The target is a bacterial protein of the GIY-YIG nuclease family. Its binding site spans strands, loops and helices, mixing acidic and hydrophobic side chains.

Target sequence: MDRKEMIRQYKETPRPAGVFVVRHRPSGRSLLGSSPDAPAMLNRIRAQLRMRGHPNKELQRDWNGGGADQFDFEVVDLLDEFEGPDLDVAAELEELEAVWREELGVEGAASY

Starting antibody Fv: VH: EVQLQQSGPELVKPGASVKVSCKASGYFFKFDREYWVKQNHGESLEWIAYIRLSEGYAFYNQKFQGKATVTLDKSSSTAFMHLNSLTSEDSAVYYCARQIRSKLFWGQGTLVTVSA VL: QAVVTQESALTTSPGETVTLTCRSSTGAEISSYIVNWVQEKPDHLFSGLIGVGNIKFPGVPARFSGSLTGDKAVLTITGAQTEDEAIYFCALLSSSRWVFGGGTKLTVL

Predicted structure:
Amino acid sequence: MDRKEMIRQYKETPRPAGVFVVRHRPSGRSLLGSSPDAPAMLNRIRAQLRMRGHPNKELQRDWNGGGADQFDFEVVDLLDEFEGPDLDVAAELEELEAVWREELGVEGAASY
Amino acid sequence: EVQLQQSGPELVKPGASVKVSCKASGYFFKFDREYWVKQNHGESLEWIAYIRLSEGYAFYNQKFQGKATVTLDKSSSTAFMHLNSLTSEDSAVYYCARQIRSKLFWGQGTLVTVSA
Amino acid sequence: QAVVTQESALTTSPGETVTLTCRSSTGAEISSYIVNWVQEKPDHLFSGLIGVGNIKFPGVPARFSGSLTGDKAVLTITGAQTEDEAIYFCALLSSSRWVFGGGTKLTVL
């Protein structure tokens, strides 16, 4: 691998844009969302819950009551690695999130 | 249950090409994908490529770029994988695996044997 | 490129609970990957077991369950049966690329 290729690969490491879920197993409730960096968002949410600072009060309450062992943190899908600046990542994420919200049934009482 | 039907086994000579088909019943959503997987002699699995079912865009494992070409015929719900310039190292069982919503369904496999 | 590590072989008895593990050689949190479990029975018969969201495929018995814990994905068979003797692959998706483990051969005696 030549030096120009090494520099290009380093600079072009893609962020895993996608849809994630935080699932509370006992209640069946989930927080589903999307992010330009889904694994990083899951780590942020986990840290917020540990510090009792997550903005969703119902999720925080269930975390405080049952602890981390009751929760699954999962990336459920990723955007494809399309090239070019014309991709509206936010619009694609919103659309992908809607698909997975329906597929996983994360609506109404099943949602945080 | 979704069933994926692959084309039958192929016996070909070195330097030839082969085209494996994979037909599935049902409807797919925008973000659904179909993957192609190689099962080597040592039974290890290796992904080759996938195709985005709504647009027909293909994405390749770098190792198989130039070797494999994946296409989709939406009207027949049939995907194809073309392998070119075959050598004995390409002898394997090839699978399609179609993502339909949250689930990945596997075809029955297609044995490709490259023999002089 | 990440290497996916699974136990090469496990032996259990009918009725016992057995756990199969899957992890990335990078030590990354398993939540950074989309995880699938696939069963291979004799004659190269591949069947999906557990997909995204710990959703079991149609016809998969209740004794199969999946979980994600720290740096590993776990497949649990609660009350193993002789028909569960198979090779179990995990597959991790990262950056739109599947990486397969080497498979765990489960023997049920």
């Amino acid at each position: 691998m030549d030096r120009k290729e090494m520099i290009r690969q380093y600079k072009e490491t893609p962020r895993p844009a996608g849809v994630f879920v935080v699932r509370h197993r006992p209640s069946g409730r989930s927080l589903l969302g999307s992010s330009p960096d889904a694994p990083a968002m899951l780590n942020r949410i986990r840290a917020q819950l540990r510090m009792r600072g997550h903005p969703n009060k119902e999720l925080q309450r269930d975390w405080n009551g049952g602890g981390a062992d009751q929760f699954d943190f999962e990336v459920v899908d990723l955007l494809d690695e399309f090239e070019g600046p014309d991709l509206d990542v936010a619009a694609e994420l919103e659309e992908l999130e809607a698909v997975w919200r329906e597929e996983l049934g994360v609506e109404g009482a099943a949602s945080y | 249950e979704v069933q994926l039907q692959q084309s039958g086994p192929e016996l070909v000579k070195p330097g030839a090409s082969v085209k494996v088909s994979c037909k599935a019943s049902g409807y797919f959503f925008k973000f659904d994908r179909e993957y192609w997987v190689k099962q080597n002699h040592g039974e290890s699995l290796e992904w080759i490529a996938y195709i985005r079912l709504s647009e027909g865009y293909a994405f390749y494992n770098q190792k198989f770029q130039g070797k494999a070409t994946v296409t989709l015929d939406k009207s027949s719900s049939t995907a194809f994988m073309h392998l070119n310039s075959l050598t004995s190292e390409d002898s394997a069982v090839y699978y399609c695996a179609r993502q339909i919503r949250s689930k990945l369904f596997w075809g029955q496999g297609t044995l490709v044997t490259v023999s002089a | 490129q990440a290497v996916v590590t699974q136990e090469s072989a496990l032996t259990t008895s009918p009725g016992e609970t057995v756990t199969l593990t899957c992890r990335s050689s990078t030590g990354a949190e398993i939540s950074s990957y989309i995880v699938n479990w696939v069963q291979e029975k004799p004659d190269h018969l591949f069947s999906g077991l557990i997909g995204v969201g710990n959703i079991k495929f149609p016809g998969v018995p209740a004794r199969f369950s999946g979980s994600l814990t720290g740096d590993k994905a776990v497949l649990t068979i609660t009350g193993a049966q002789t028909e569960d003797e198979a090779i179990y692959f995990c597959a991790l998706l990262s950056s739109s690329r599947w990486v397969f483990g080497g498979g765990t051969k489960l023997t049920v005696l």

All structures and outcomes here are computed rather than measured, so read each binding effect as a prediction. Numbering is sequential along each chain. Each variant is made from, and compared with, the best design so far, called the reference.

## Heavy-chain Ser102 to Arg

Problem: Is it correct that the heavy-chain Ser102 to Arg variant outperforms the reference?

Solution: Incorrect; it is predicted to underperform. This CDR-H3 serine rests against target Trp100 and hydrogen-bonds to target Glu103. Arginine may be too bulky here, but the variant has no reliable modeled placement to confirm that.

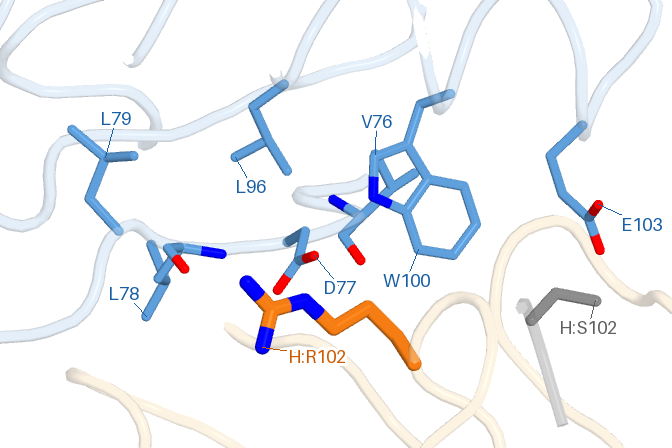
Heavy-chain Ser102 (gray) to Arg (orange), overlaid on the reference pose near target Trp100 and Glu103 (blue). Each close-up shows one of several predicted models, with close polar atoms joined by dashes; only those that persist from model to model count as bonds in the text.

## Heavy-chain Arg33 to Asn

Problem: Should heavy-chain Arg33 to Asn go into affinity maturation?

Solution: No; it is predicted to undermine binding. In CDR-H1, arginine forms salt bridges with target Asp77 and Asp80 and hydrogen-bonds to the target's Leu78 backbone. Short, neutral asparagine probably cannot replace these links, though its placement is uncertain.

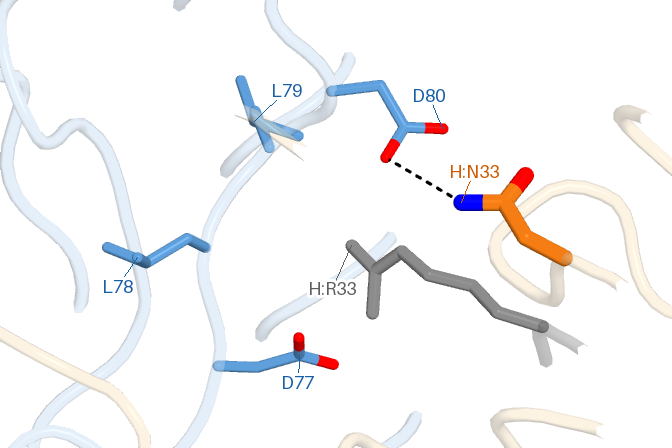
Heavy-chain Arg33 to Asn, beside target Asp77, Leu78 and Asp80.

## Heavy-chain Arg101 to Leu

Problem: Is the heavy-chain Arg101 to Leu variant worse at binding than the reference?

Solution: No, it is predicted to be better, and the mutation is carried forward. This CDR-H3 position gives up its salt bridge to target Glu103, still touches that residue, and gains contact with target Trp100. Neighboring heavy-chain Ser102 gains hydrogen bonds to target Asp77 and the Val76 backbone. Together these may outweigh the losses, which include heavy-chain Arg33's salt bridge to target Asp77.

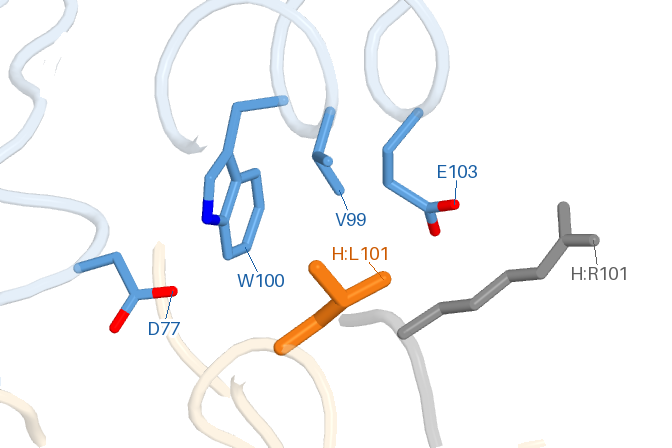
Heavy-chain Arg101 to Leu, beside target Trp100 and Glu103.

## Heavy-chain Ser102 to Gly

Problem: Is binding preserved, improved or reduced following heavy-chain Ser102 to Gly?

Solution: Reduced, in the prediction. Lacking serine's hydroxyl, glycine loses the hydrogen bonds to target Val76 and Asp77 and only grazes target Trp100. Smallness alone seems insufficient.

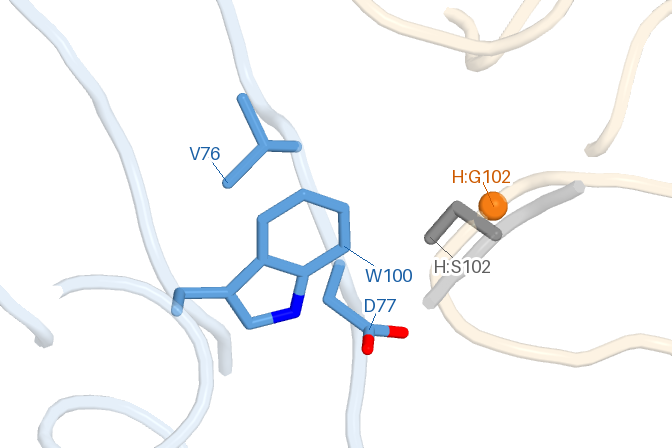
Heavy-chain Ser102 to Gly, with target Val76, Asp77 and Trp100.

## Light-chain Ser96 to His

Problem: Does the light-chain Ser96 to His variant outperform the reference?

Solution: No; its computed binding is weaker. In CDR-L3, histidine trades serine's hydrogen bond to target Asp80 for one to the Leu79 backbone, and lies along target Leu78 through Glu81. Heavy-chain Tyr50 also loses its hold on target Asp80, which may cost more than the added packing returns.

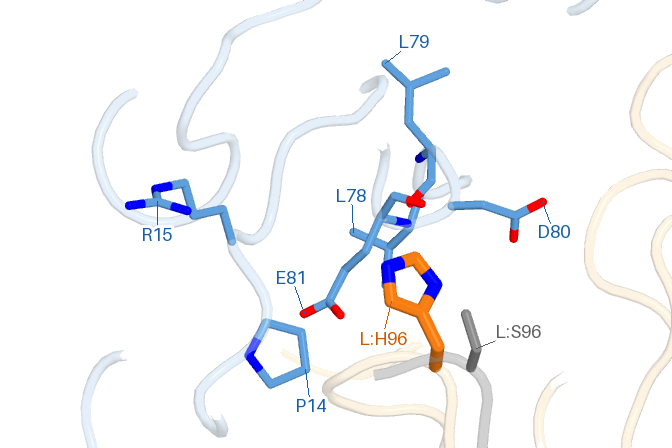
Light-chain Ser96 to His, alongside target Leu78 through Glu81.

## Heavy-chain Ser102 to Asp

Problem: Does heavy-chain Ser102 to Asp belong in affinity maturation?

Solution: No; predicted binding falls sharply. Aspartate still touches target Trp100 but loses the hydrogen bonds to target Val76 and Asp77. Its negative charge is probably also unwelcome so near the target's own aspartate.

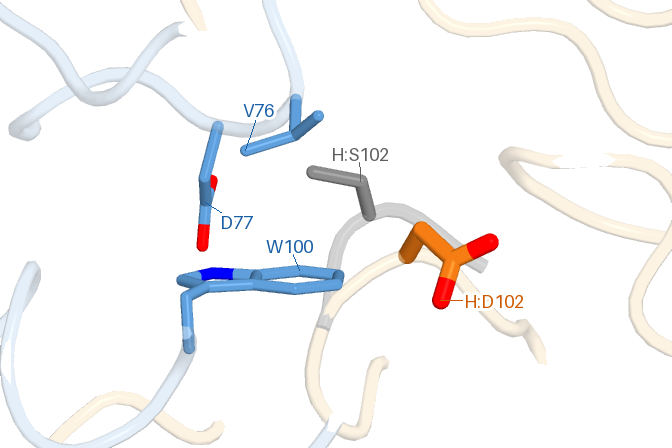
Heavy-chain Ser102 to Asp, with target Val76, Asp77 and Trp100.

## Heavy-chain Leu101 to Phe

Problem: Does the heavy-chain Leu101 to Phe variant bind worse than the reference?

Solution: Yes, it is modeled as worse. Phenylalanine retains contact with target Trp100 and Glu103 and also reaches target Val99. The contacts do not explain the decline; perhaps a rigid ring fits less comfortably than leucine.

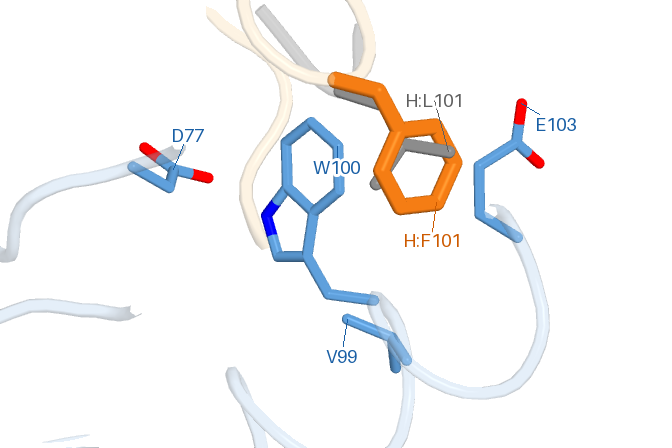
Heavy-chain Leu101 to Phe, near target Val99, Trp100 and Glu103.

## Heavy-chain Leu101 to Ala

Problem: Does heavy-chain Leu101 to Ala preserve, improve or reduce binding?

Solution: It greatly reduces predicted binding. Alanine still meets target Trp100 and Glu103, but offers less hydrophobic surface, and heavy-chain Ser102 loses its hydrogen bonds to target Val76 and Asp77. Leucine may therefore both fill space and position its neighbor.

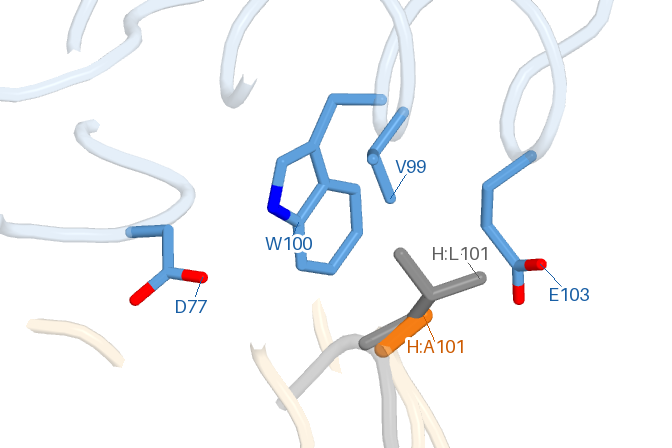
Heavy-chain Leu101 to Ala, near target Asp77, Trp100 and Glu103.

## Light-chain Arg97 to Tyr

Problem: Is it correct that the light-chain Arg97 to Tyr variant outperforms the reference?

Solution: Correct; it is predicted to bind better and becomes the reference. Neither side chain at this CDR-L3 position contacts the target consistently in this comparison. Elsewhere, heavy-chain Phe31 gains contact with target Leu79, and heavy-chain Arg52 with target Phe82. The benefit appears indirect, and its cause is unclear.

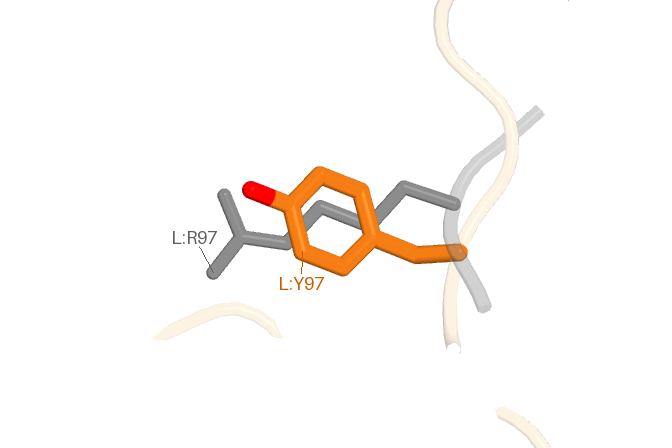
Light-chain Arg97 to Tyr, with no target residue close enough to show.

## Heavy-chain Ser102 to Tyr

Problem: Should affinity maturation include heavy-chain Ser102 to Tyr?

Solution: No; binding is expected to be much weaker. Tyrosine lies against target Trp100 and Glu103 but forfeits the hydrogen bonds to target Val76 and Asp77. The antibody shifts, possibly to accommodate the ring, and heavy-chain Phe31 leaves target Leu79.

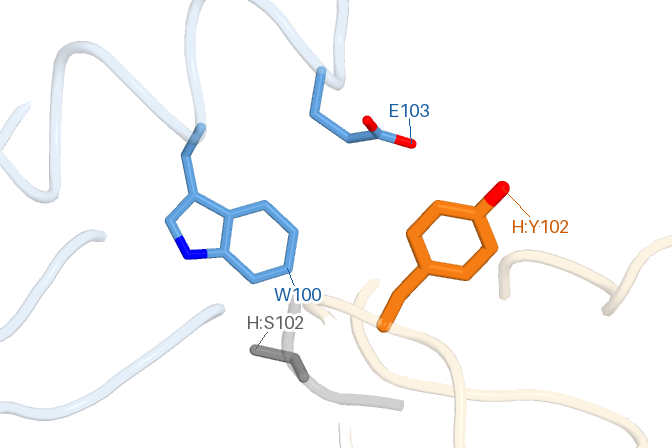
Heavy-chain Ser102 to Tyr near target Trp100 and Glu103, with the reference overlaid on the new pose.

## Heavy-chain Leu101 to Tyr

Problem: Is the heavy-chain Leu101 to Tyr variant a worse binder than the reference?

Solution: Yes, it is predicted to be far worse. Modeling gives no dependable arrangement, so its contacts are unknown. A large ring with a polar tip may be ill suited to leucine's place against target Trp100 and Glu103.

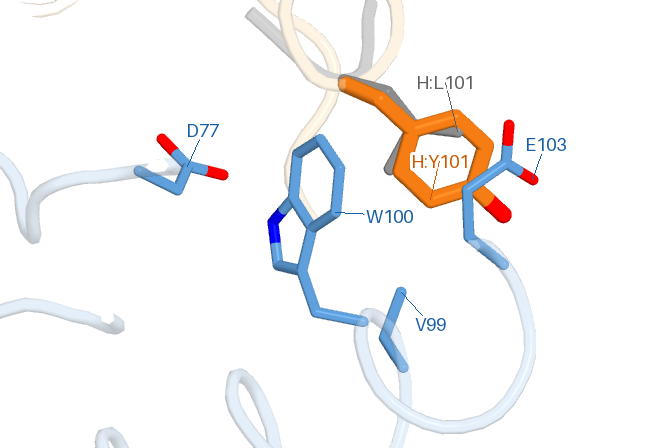
Heavy-chain Leu101 to Tyr, near target Val99, Trp100 and Glu103.

## Heavy-chain Arg33 to Pro

Problem: Is binding preserved, improved or reduced after heavy-chain Arg33 to Pro?

Solution: Greatly reduced, as computed. Proline cannot donate arginine's hydrogen bond to the target's Leu78 backbone, is unlikely to match its packing against target Asp80, and may distort CDR-H1. This remains inference, since the complex cannot be modeled confidently.

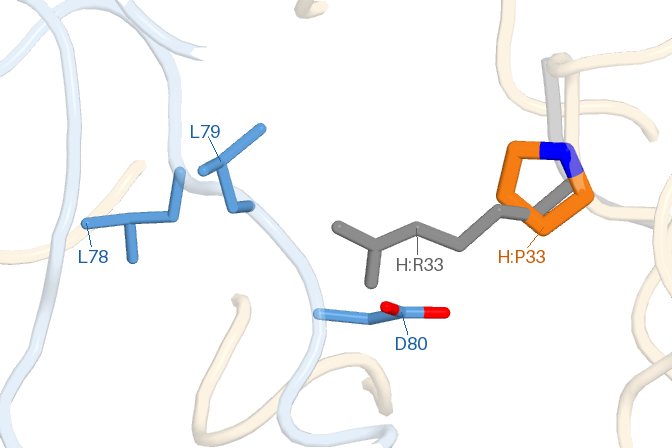
Heavy-chain Arg33 to Pro, overlaid on the reference pose near target Leu78 and Asp80.

## Light-chain Val52 to Gln

Problem: Does the light-chain Val52 to Gln variant bind better than the reference?

Solution: No; it is predicted to underperform. This CDR-L2 valine sits against target Val76 and Trp100, a hydrophobic patch that probably suits polar glutamine less well. Glutamine meets target Glu74 instead, the antibody shifts, and heavy-chain Lys30 loses its salt bridges to target Glu92 and Glu95.

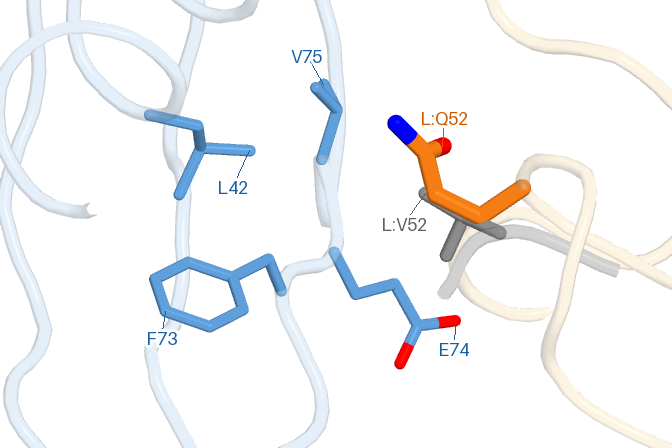
Light-chain Val52 to Gln near target Glu74 and Val75, with the reference overlaid on the new pose.

## Heavy-chain Arg33 to Lys

Problem: Should heavy-chain Arg33 to Lys enter the affinity-maturation round?

Solution: No; it weakens modeled binding. Lysine keeps the positive charge but loses the hydrogen bond to the target's Leu78 backbone and scarcely reaches target Asp80. Arginine's broad guanidinium group seems to supply more than charge.

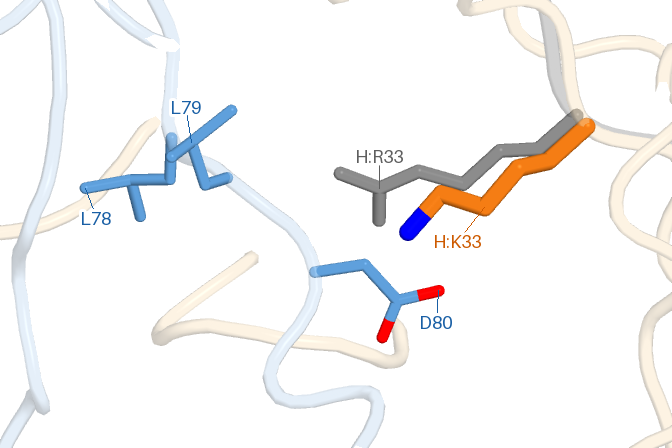
Heavy-chain Arg33 to Lys, beside target Leu78, Leu79 and Asp80.

## Heavy-chain Arg33 to Tyr

Problem: Is the heavy-chain Arg33 to Tyr variant worse at binding than the reference?

Solution: Yes, it is predicted to be worse. Tyrosine touches target Asp80 and hydrogen-bonds to that residue's backbone instead of target Leu78's. Heavy-chain Arg52 loses its salt bridge to target Asp80, and new contacts elsewhere apparently do not compensate.

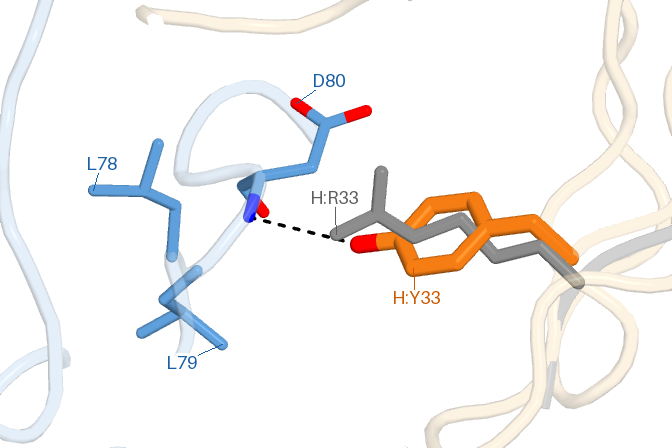
Heavy-chain Arg33 to Tyr, beside target Leu78, Leu79 and Asp80.

## Heavy-chain Phe31 to Leu

Problem: Does heavy-chain Phe31 to Leu leave binding preserved, improved or reduced?

Solution: Sharply reduced, in the prediction. The CDR-H1 ring rests on target Leu79, Glu95 and Leu96, whereas leucine merely brushes the last. Salt bridges from heavy-chain Lys30 to target Glu92 and heavy-chain Arg52 to target Asp80 also vanish, suggesting that the ring steadies its surroundings.

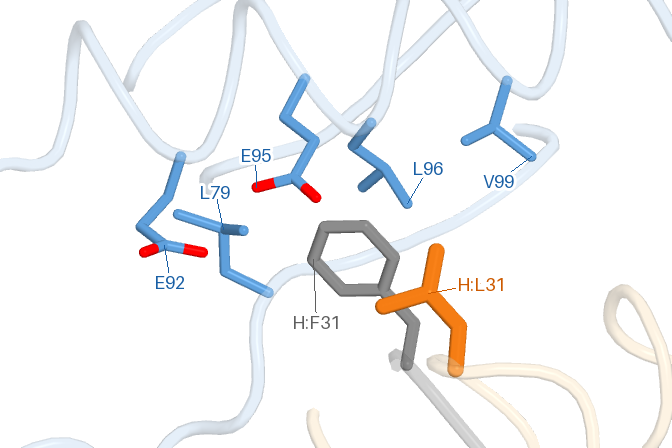
Heavy-chain Phe31 to Leu, with target Leu79, Glu95 and Leu96.

## Light-chain Gly53 to Leu

Problem: Is it correct that the light-chain Gly53 to Leu variant outperforms the reference?

Solution: Correct; predicted binding improves, and the mutation is kept. This CDR-L2 glycine offers only a backbone hydrogen bond to target Glu74. Leucine retains it, adds another to target Arg23, and nestles against target Val21, Arg23, Glu74, Val76 and Leu104. Covering this partly hydrophobic surface probably explains the gain.

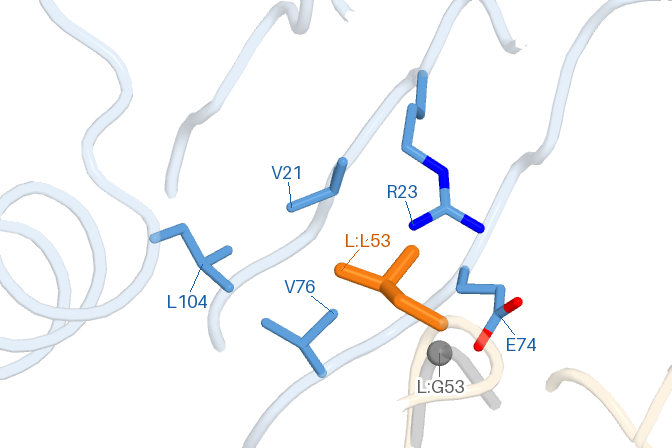
Light-chain Gly53 to Leu, with target Val21, Arg23, Glu74, Val76 and Leu104.

## What this target wants

The best design combines heavy-chain Arg101 to Leu, light-chain Arg97 to Tyr and light-chain Gly53 to Leu, and is predicted to bind far better than the start.

Final sequence: VH: EVQLQQSGPELVKPGASVKVSCKASGYFFKFDREYWVKQNHGESLEWIAYIRLSEGYAFYNQKFQGKATVTLDKSSSTAFMHLNSLTSEDSAVYYCARQILSKLFWGQGTLVTVSA VL: QAVVTQESALTTSPGETVTLTCRSSTGAEISSYIVNWVQEKPDHLFSGLIGVLNIKFPGVPARFSGSLTGDKAVLTITGAQTEDEAIYFCALLSSSYWVFGGGTKLTVL

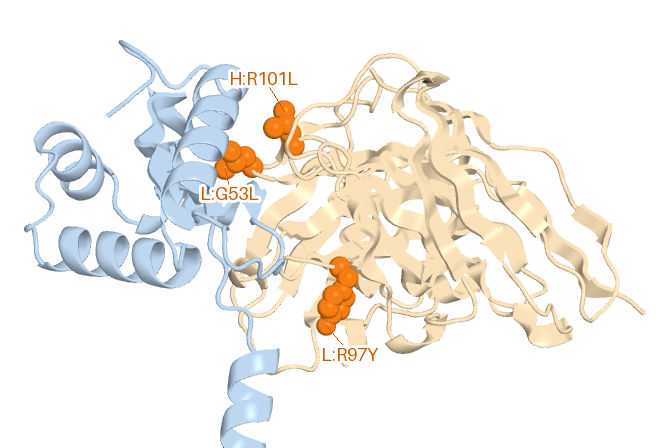
The final complex, with the target pale blue, the antibody pale orange and the mutated side chains as orange spheres.

The predictions favor aliphatic side chains around target Val76, Trp100 and Leu104, supplied by heavy-chain Leu101 and light-chain Val52 and Leu53. They also favor the aromatic heavy-chain Phe31 against target Leu79 and Leu96 and, apparently indirectly, light-chain Tyr97.

Among polar contacts, they favor the small hydroxyl of heavy-chain Ser102 at target Val76 and Asp77, and heavy-chain Arg33 at the target's Leu78 backbone. Heavy-chain Tyr50 and Arg52 hold target Asp80, and heavy-chain Lys30 pairs with target Glu92 and Glu95, though no variant tests these three directly.

The predictions argue against alanine or aromatic rings at heavy-chain 101; glycine, charge or bulk at heavy-chain 102; leucine at heavy-chain 31; glutamine at light-chain 52; histidine at light-chain 96; and even the conservative lysine at heavy-chain 33. Extra contacts alone do not ensure better predicted binding, particularly when existing hydrogen bonds and salt bridges are lost in making them.